The target is a bacterial protein containing a DUF5615 domain. Its binding site is a patch of helices and connecting loop where nonpolar side chains lie among charged ones, and the binder is a nanobody.

Target sequence: MKFLIDVNASRSLGNWLVNKGYDIAYVSDVNPQMKDETILEWAIREQRVIVTTDNDFEQMIWQQQKSHCGILRLENLPRRERELLLEDVLQYHTQDLLEGKIVIALRNKFRVRNRFD

Starting nanobody: EVQLVESGGGLVQPGGSLTLSCAASGSLSSLGMVAWYRQAPGKKRELVAGIVLPDDTKYMDSVKGRFTISRDNAKNSVYLQMNSLRAEDTAVYYCAASRTIGSWGGLDYWGQGTLVTVSS

Predicted starting complex, target first:
């Protein structure tokens, strides 16, 4: 599974995923001001799950009915708590992401949305 | 397997304009990143301008507002329009590209360069 790390999700989270053996690309390496539409096109082109902390991609997908290869939104928690949350996502929701669903990971719960929600 | 060939370099006066062209031997639409770099004598190669598909552009600060990168997939060509040229723009200019999108320091394909000299 491949990930694309949005600027707001921080580089340390992507590095944690690299240490787990995942293929990671960082938006910040290319253009920290990259438009969300371009980030989505990049993710589709390379079949990457987008990792983000805000709902801008969900809103764009819903409003414009755009395709995507999965979105992981993490609650904006301190770094260590986000790493633990991401570990839980990989254990319990990897298949949801592989199916192109939207996984919203919060401190004490997960929400899983179909591709078009 | 992608070849890039630059053209359009030459001698130009300060304040002048020049258009550089880069012809690609393969389909340009299959490339995720295209860019122009430059290298002045005794200096390190630096990114001048780049495009991430389809139209996300990046420019070094000293060329913003003066240079424009563009591409034409039908002609398999990348262009750099250079306006308001300065002596410090003197360099060999290189076209570069990659299939995958990633950091600007490691593009896969490079041309041989075209010399731009800005001098009175």
């Amino acid at each position: 599974m491949k990930f694309l790390i949005d600027v707001n999700a921080s580089r340390s989270l992507g590095n944690w995923l690299v240490n787990k053996g995942y293929d990671i690309a960082y938006v910040s390496d290319v253009n920290p001001q990259m438009k969300d539409e371009t980030i989505l096109e990049w993710a589709i082109r390379e079949q990457r799950v987008i990792v983000t902390t805000d709902n801008d991609f969900e809103q764009m997908i819903w409003q414009q009915q755009k395709s995507h290869c999965g979105i992981l939104r993490l609650e904006n928690l301190p770094r260590r708590e986000r790493e633990l949350l991401l570990e839980d996502v990989l254990q319990y929701h990897t298949q949801d992401l592989l199916e192109g669903k939207i996984v919203i990971a919060l401190r004490n719960k997960f929400r899983v949305r179909n591709r078009f929600d | 397997e992608v070849q890039l060939v630059e053209s359009g370099g030459g001698l130009v006066q300060p304040g002048g304009s020049l258009t550089l062209s880069c012809a690609a031997s393969g389909s340009l639409s299959s490339l995720g990143m295209v860019a122009w770099y430059r290298q002045a004598p005794g200096k390190k190669r630096e990114l001048v301008a780049g495009i991430v598909l389809p139209d996300d552009t990046k420019y070094m600060d000293s060329v913003k507002g003066r240079f424009t990168i563009s591409r034409d997939n039908a002609k398999n060509s990348v262009y750099l329009q250079m306006n308001s040229l300065r002596a410090e723009d003197t360099a060999v200019y290189y076209c570069a590209a990659s299939r995958t999108i990633g950091s600007w320091g490691g593009l896969d394909y490079w041309g041989q360069g075209t010399l731009v000299t800005v001098s009175s």

Residues are numbered sequentially along each chain, not by an antibody scheme. All structures and binding changes described here are computational predictions, not experimental observations.

At the start, the nanobody's Val52, Ile101 and Trp104 gather around target Val30, with Ile101 also resting on target Trp42. Binder Asp56 hydrogen-bonds to target Asn31, and the backbones of binder Ser30 and Arg99 to target Arg45. Each design alters the current lead, the best nanobody so far.

## Positions 31 and 58

Phenylalanine in place of Leu31 in CDR1, together with asparagine in place of Lys58 in CDR2, is predicted to be helpful. Before and after, these positions only graze target Arg45 and Val30, respectively, so the contacts do not explain the gain. Both changes enter the current lead.

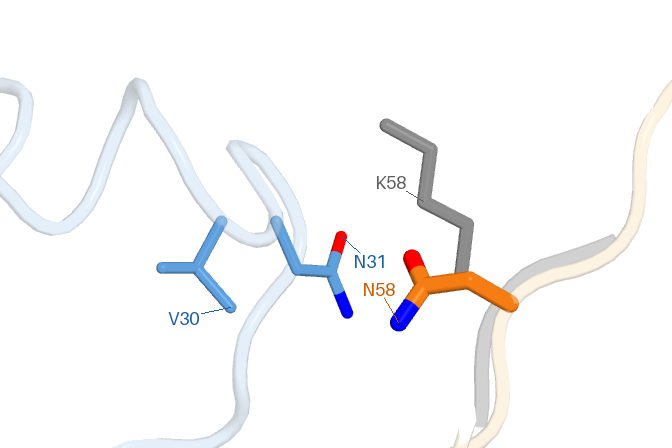
Asparagine (orange, new) in place of Lys58 (gray, old), with target Val30 and Asn31 (blue). The close-ups each come from a single predicted structure, whose polar contacts are dashed; a bond that most other predictions lack is treated as absent in the text.

## Position 53

Tryptophan in place of Leu53 in CDR2 is predicted to be harmful. Leucine lies against target Glu41 and Trp42; the larger ring keeps Glu41 but trades Trp42 for Arg45, probably giving up useful nonpolar packing.

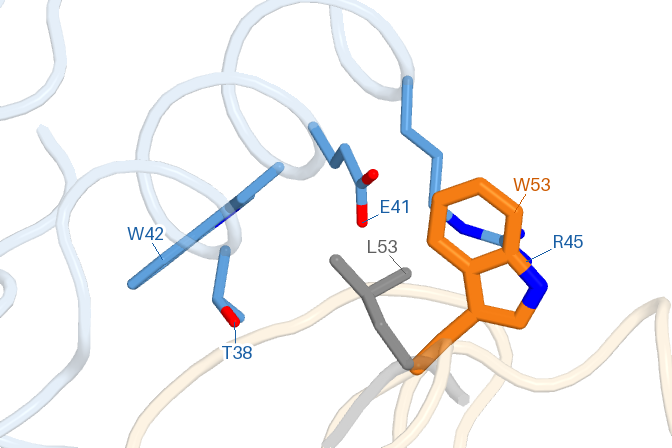
Tryptophan in place of Leu53, with target Thr38, Glu41, Trp42 and Arg45.

## Position 101

In CDR3, phenylalanine in place of Ile101 is predicted to be very harmful. Isoleucine touches target Val30 and Trp42 while its backbone hydrogen-bonds to target Glu46. The variant cannot be placed reliably, perhaps because a rigid ring fits this spot poorly.

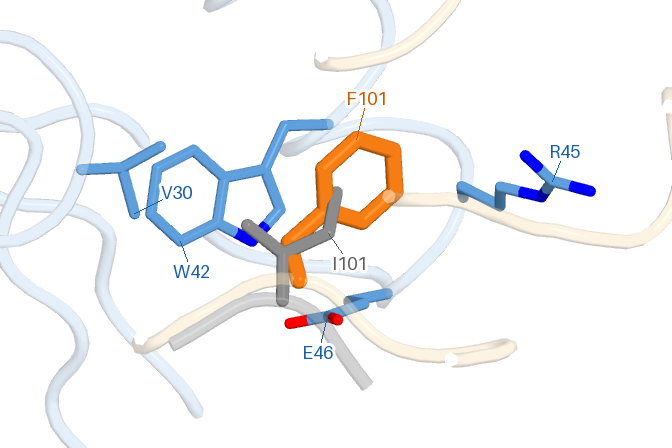
Phenylalanine in place of Ile101, with target Val30, Trp42, Arg45 and Glu46.

## Position 29

Glutamate in place of Ser29 in CDR1 is predicted to be harmless, leaving binding about the same. Either residue merely brushes target Arg45, and the new charge forms no salt bridge. The current lead keeps serine.

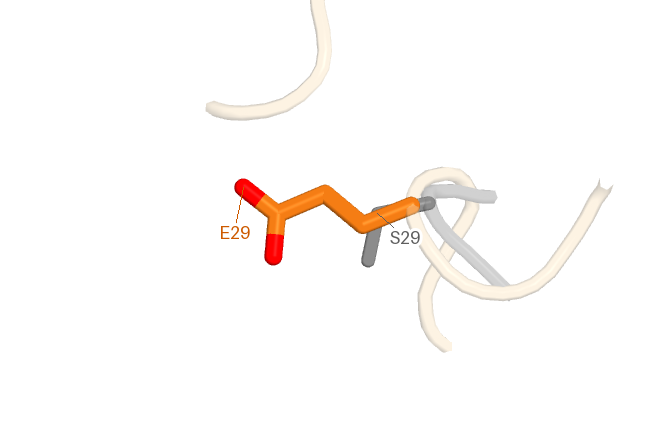
Glutamate in place of Ser29, with no target residue near enough to draw.

## Positions 30 and 101

A design with glutamate in place of Ser30 and arginine in place of Ile101 is predicted to be very harmful to binding. Serine's backbone bonded to target Arg45, but no dependable binding geometry now emerges. Putting a charge where isoleucine met target Val30 and Trp42 is a plausible cause, though not an isolated one.

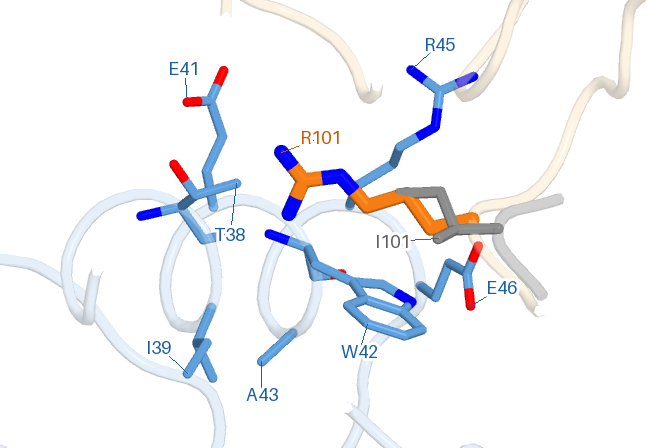
Arginine in place of Ile101, overlaid on the earlier pose, with target Thr38, Glu41, Trp42, Arg45 and Glu46 among those drawn.

## Position 102

Tryptophan in place of Gly102 in CDR3 is predicted to be severely harmful. Like glycine, it hardly reaches target Val30, so the bulk adds no packing. The contacts leave the loss unexplained, although the loop may need glycine's flexibility.

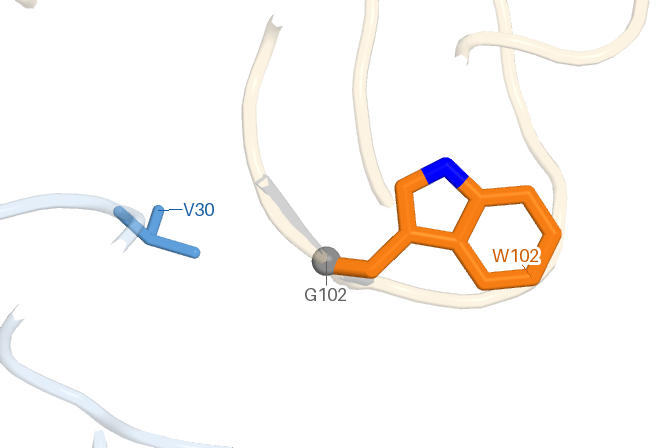
Tryptophan in place of Gly102, with target Val30.

## Positions 52 and 99

Together, leucine in place of Val52 and glutamate in place of Arg99 are predicted to be very harmful. Leucine extends from target Val30 to Met34 and Thr38, and position 99 keeps its backbone bond to target Arg45. However, binder Asp56 loses its bond to target Asn31, and binder Met33 and Ser103 leave target Val30 and Asp29. These losses may outweigh the added packing.

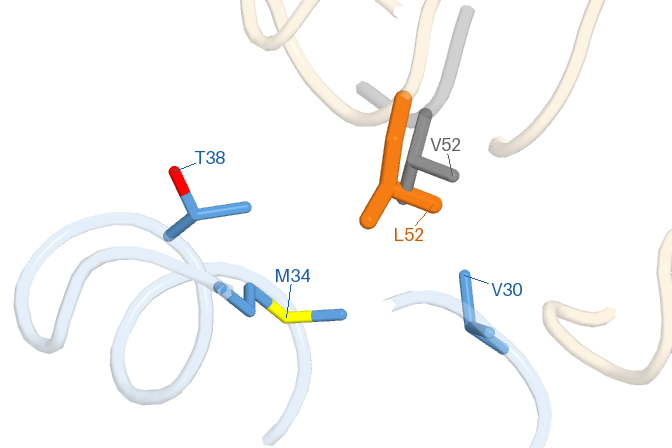
Leucine in place of Val52, with target Val30, Met34 and Thr38.

## Positions 30 and 101

Glutamate in place of Ser30, now with valine in place of Ile101, is predicted to be harmful. Both positions keep their contacts and binder Thr100 gains target Glu46, but binder Val52 leaves target Val30 and binder Leu53 leaves target Glu41 and Trp42. With the same glutamate present, valine costs less than arginine, probably because it resembles isoleucine.

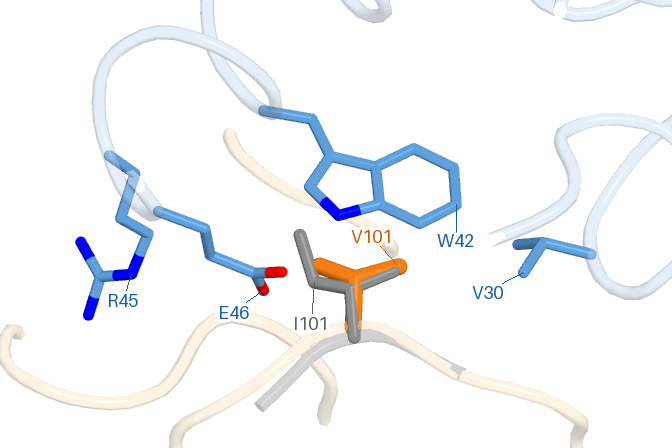
Valine in place of Ile101, with target Val30, Trp42, Arg45 and Glu46.

## Positions 32 and 103

Combining glutamate in place of Gly32 with lysine in place of Ser103 is predicted to be very harmful. Glutamate forms a salt bridge with target Arg45, yet that arginine loses its bonds to the backbones of binder Ser30 and Arg99. Lysine retains serine's contact with target Asp29 but approaches target Arg11, a likely repulsion. New CDR2 contacts do not compensate.

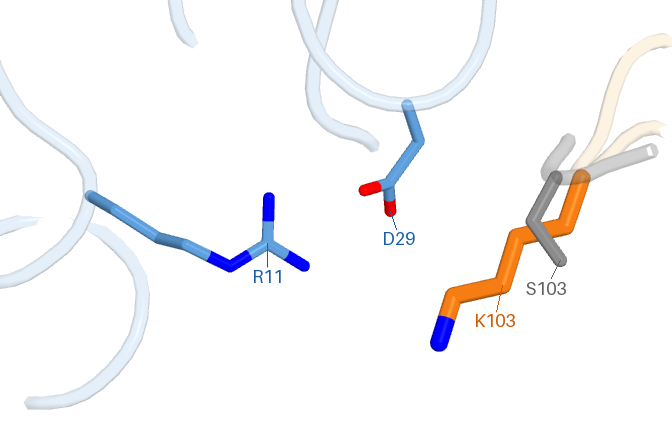
Lysine in place of Ser103, with target Arg11 and Asp29.

## Positions 56 and 99

Isoleucine in place of Asp56, with asparagine in place of Arg99, is predicted to be strongly harmful. The backbone bond from position 99 survives, and isoleucine still touches target Thr38, but its side chain cannot hydrogen-bond to target Asn31. Binder Trp104 also stops packing against target Val30. Either loss could contribute.

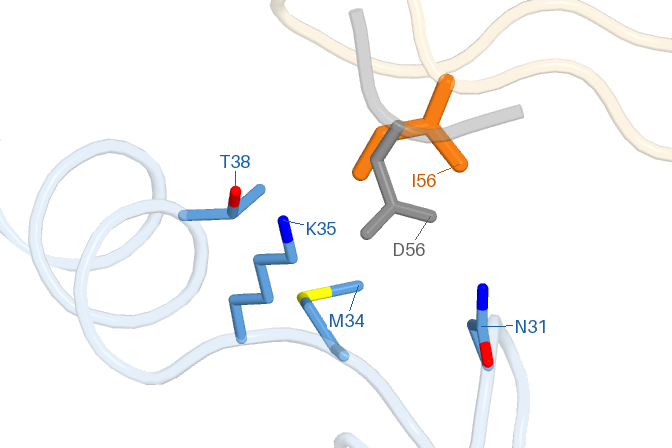
Isoleucine in place of Asp56, with target Asn31, Met34, Lys35 and Thr38.

## Position 104

Lysine in place of Trp104 in CDR3 is predicted to be harmful. Tryptophan both covers target Val30 and hydrogen-bonds to its backbone, whereas flexible lysine finds no lasting partner. Binder Val52 also shifts from target Val30 to Met34 and Thr38.

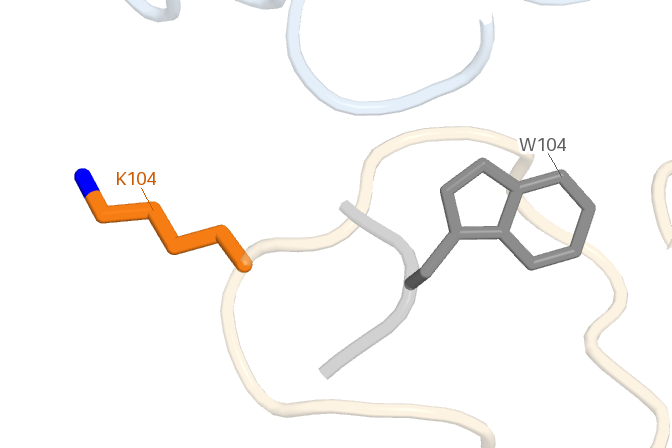
Lysine in place of Trp104, with the old binder overlaid on the new pose and no target residue near enough to draw.

## Position 56

In CDR2, tyrosine in place of Asp56 is predicted to be very harmful. It preserves the hydrogen bond to target Asn31 but leaves target Thr38. Binder Met33 and Ile101 lose target Val30, suggesting that the large ring disturbs how the nanobody sits.

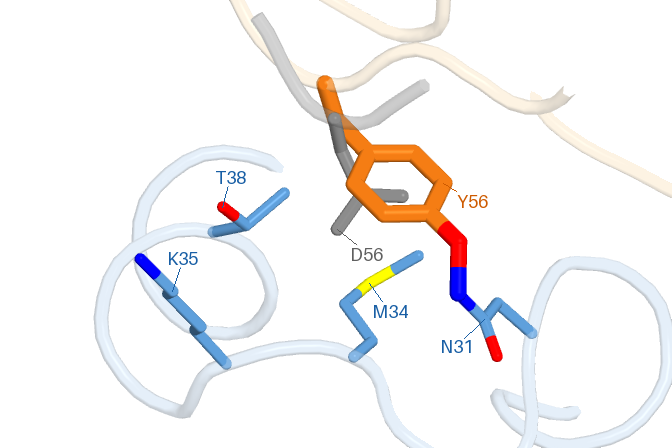
Tyrosine in place of Asp56, with target Asn31, Met34, Lys35 and Thr38.

## Position 32

On its own, glutamate in place of Gly32 in CDR1 is predicted to be very harmful. Glycine scarcely meets target Arg45, and the variant has no trustworthy placement. This change is therefore damaging even without lysine at 103.

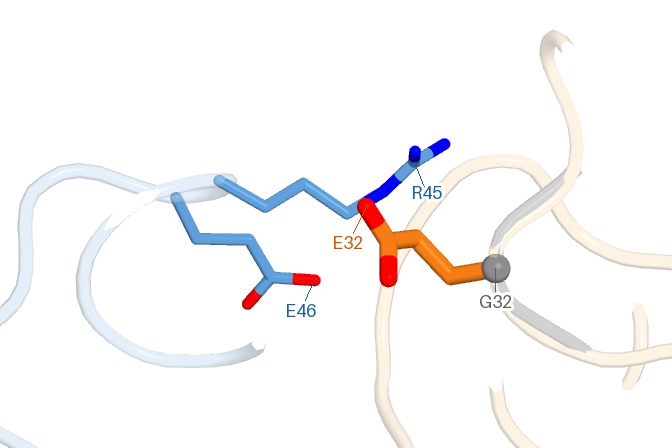
Glutamate in place of Gly32, overlaid on the earlier pose, with target Arg45 and Glu46.

## Positions 30 and 101

Arginine in place of Ser30 and methionine in place of Ile101 are jointly predicted to be very harmful. Both backbone bonds persist, but methionine holds only target Trp42, and binder Val52 also loses target Val30. Weaker packing around that valine may outweigh binder Asp56's new contacts with target Met34 and Lys35.

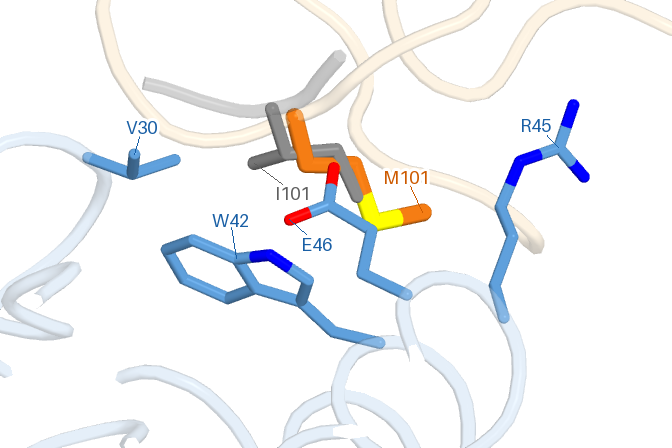
Methionine in place of Ile101, with target Val30, Trp42, Arg45 and Glu46.

## Positions 32 and 53

Pairing serine in place of Gly32 with isoleucine in place of Leu53 is predicted to be severely harmful. Glycine skirted target Arg45 and leucine lay on target Glu41 and Trp42. The new arrangement is too uncertain to show whether added bulk or altered branching is responsible.

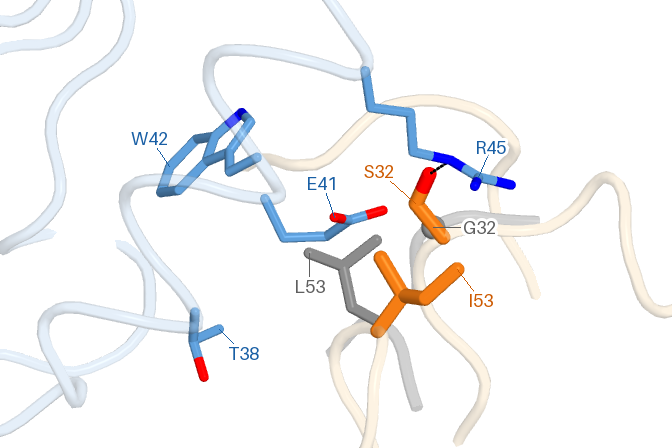
Isoleucine in place of Leu53 and serine in place of Gly32, with target Thr38, Glu41, Trp42 and Arg45.

## Position 101

Histidine in place of Ile101 is predicted to be very harmful. As with phenylalanine, no reliable complex results. A flat, polar ring seems a poor substitute for a branched hydrocarbon against target Val30 and Trp42.

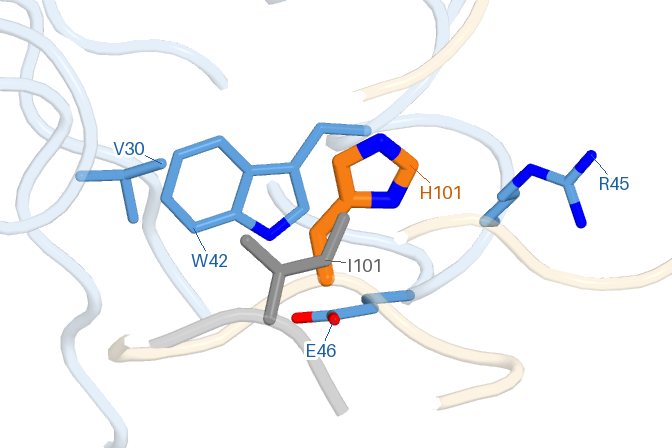
Histidine in place of Ile101, with target Val30, Trp42, Arg45 and Glu46.

## Position 52

Lysine in place of Val52 in CDR2 is predicted to be strongly harmful. Valine makes a compact nonpolar contact with target Val30. A long, charged chain probably suits that surface badly, though its own placement is uncertain.

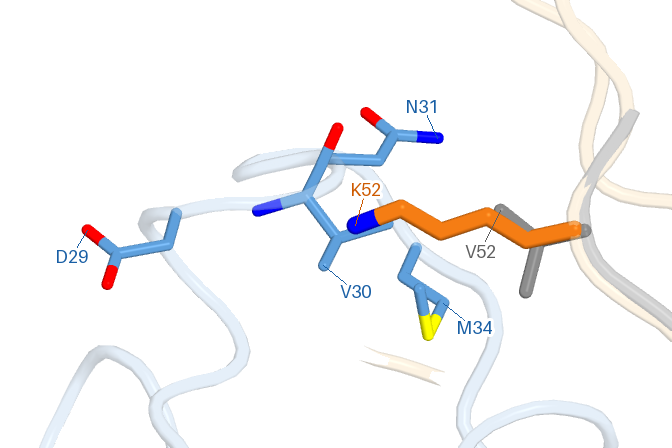
Lysine in place of Val52, overlaid on the earlier pose, with target Asp29, Val30, Asn31 and Met34.

## Positions 53 and 101

Glutamate in place of Leu53, alongside valine in place of Ile101, is predicted to be very harmful. Both original residues touch target Trp42, and the variant settles into no convincing orientation. Reduced nonpolar surface and an acid near target Glu41 could each contribute.

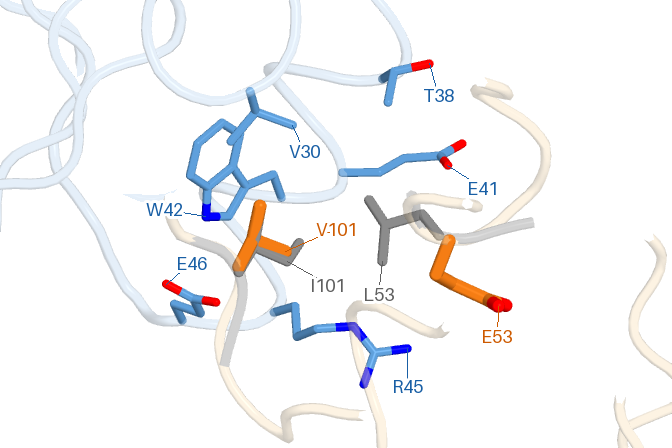
Valine in place of Ile101 and glutamate in place of Leu53, with target Val30, Thr38, Glu41, Trp42, Arg45 and Glu46.

## Position 54

Alanine in place of Pro54 in CDR2 is predicted to be helpful. In the current lead, proline only skims target Glu41. Alanine makes no stable contact itself, but binder Asp56 gains packing against target Met34, perhaps because removing proline's ring lets the loop adjust. The change is kept.

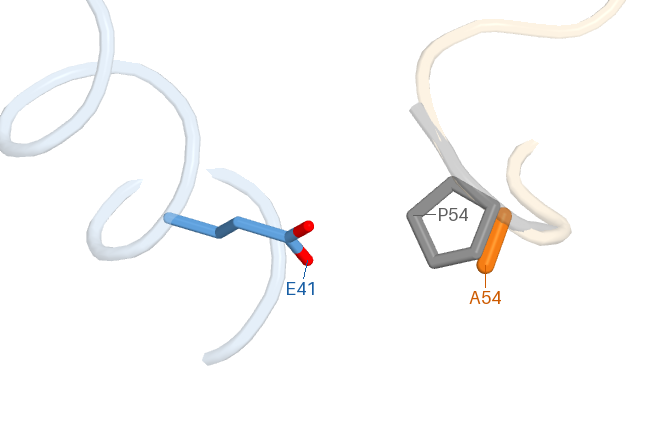
Alanine in place of Pro54, with target Glu41.

## What the predictions favor

The best design carries Phe31, Ala54 and Asn58. It is predicted to bind far better than the start, through a confidently modelled interface in which binder Asn58 lies against target Asn31.

Final nanobody: EVQLVESGGGLVQPGGSLTLSCAASGSLSSFGMVAWYRQAPGKKRELVAGIVLADDTNYMDSVKGRFTISRDNAKNSVYLQMNSLRAEDTAVYYCAASRTIGSWGGLDYWGQGTLVTVSS

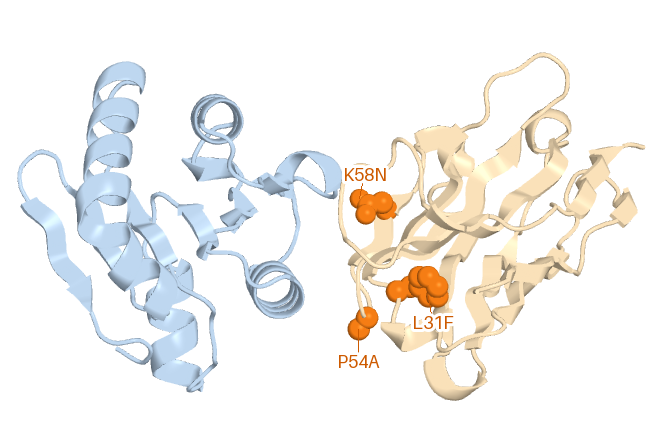
The final complex, with the target pale blue, the binder pale orange and side chains that differ from the start as orange spheres.

The predictions favor closely fitted nonpolar side chains over target Val30 and Trp42: on the binder, compact valine at 52, leucine at 53, isoleucine at 101 and tryptophan at 104. Shape appears to matter as much as hydrophobicity, since every design replacing one of these fares worse. Around them, the favored polar contacts join the binder's short Asp56 to target Asn31, its backbone at 30 and 99 to target Arg45, and its backbone at 101 to target Glu46.

The predictions disfavor charges in the nonpolar cluster, rings at binder positions 53, 56 and 101, and bulk in place of Gly32 or Gly102. A new salt bridge or extra packing can accompany an overall loss when existing contacts give way. The predicted gains come instead from the edge of the interface, through alanine at 54 and the paired changes at 31 and 58, which leave the central residues intact.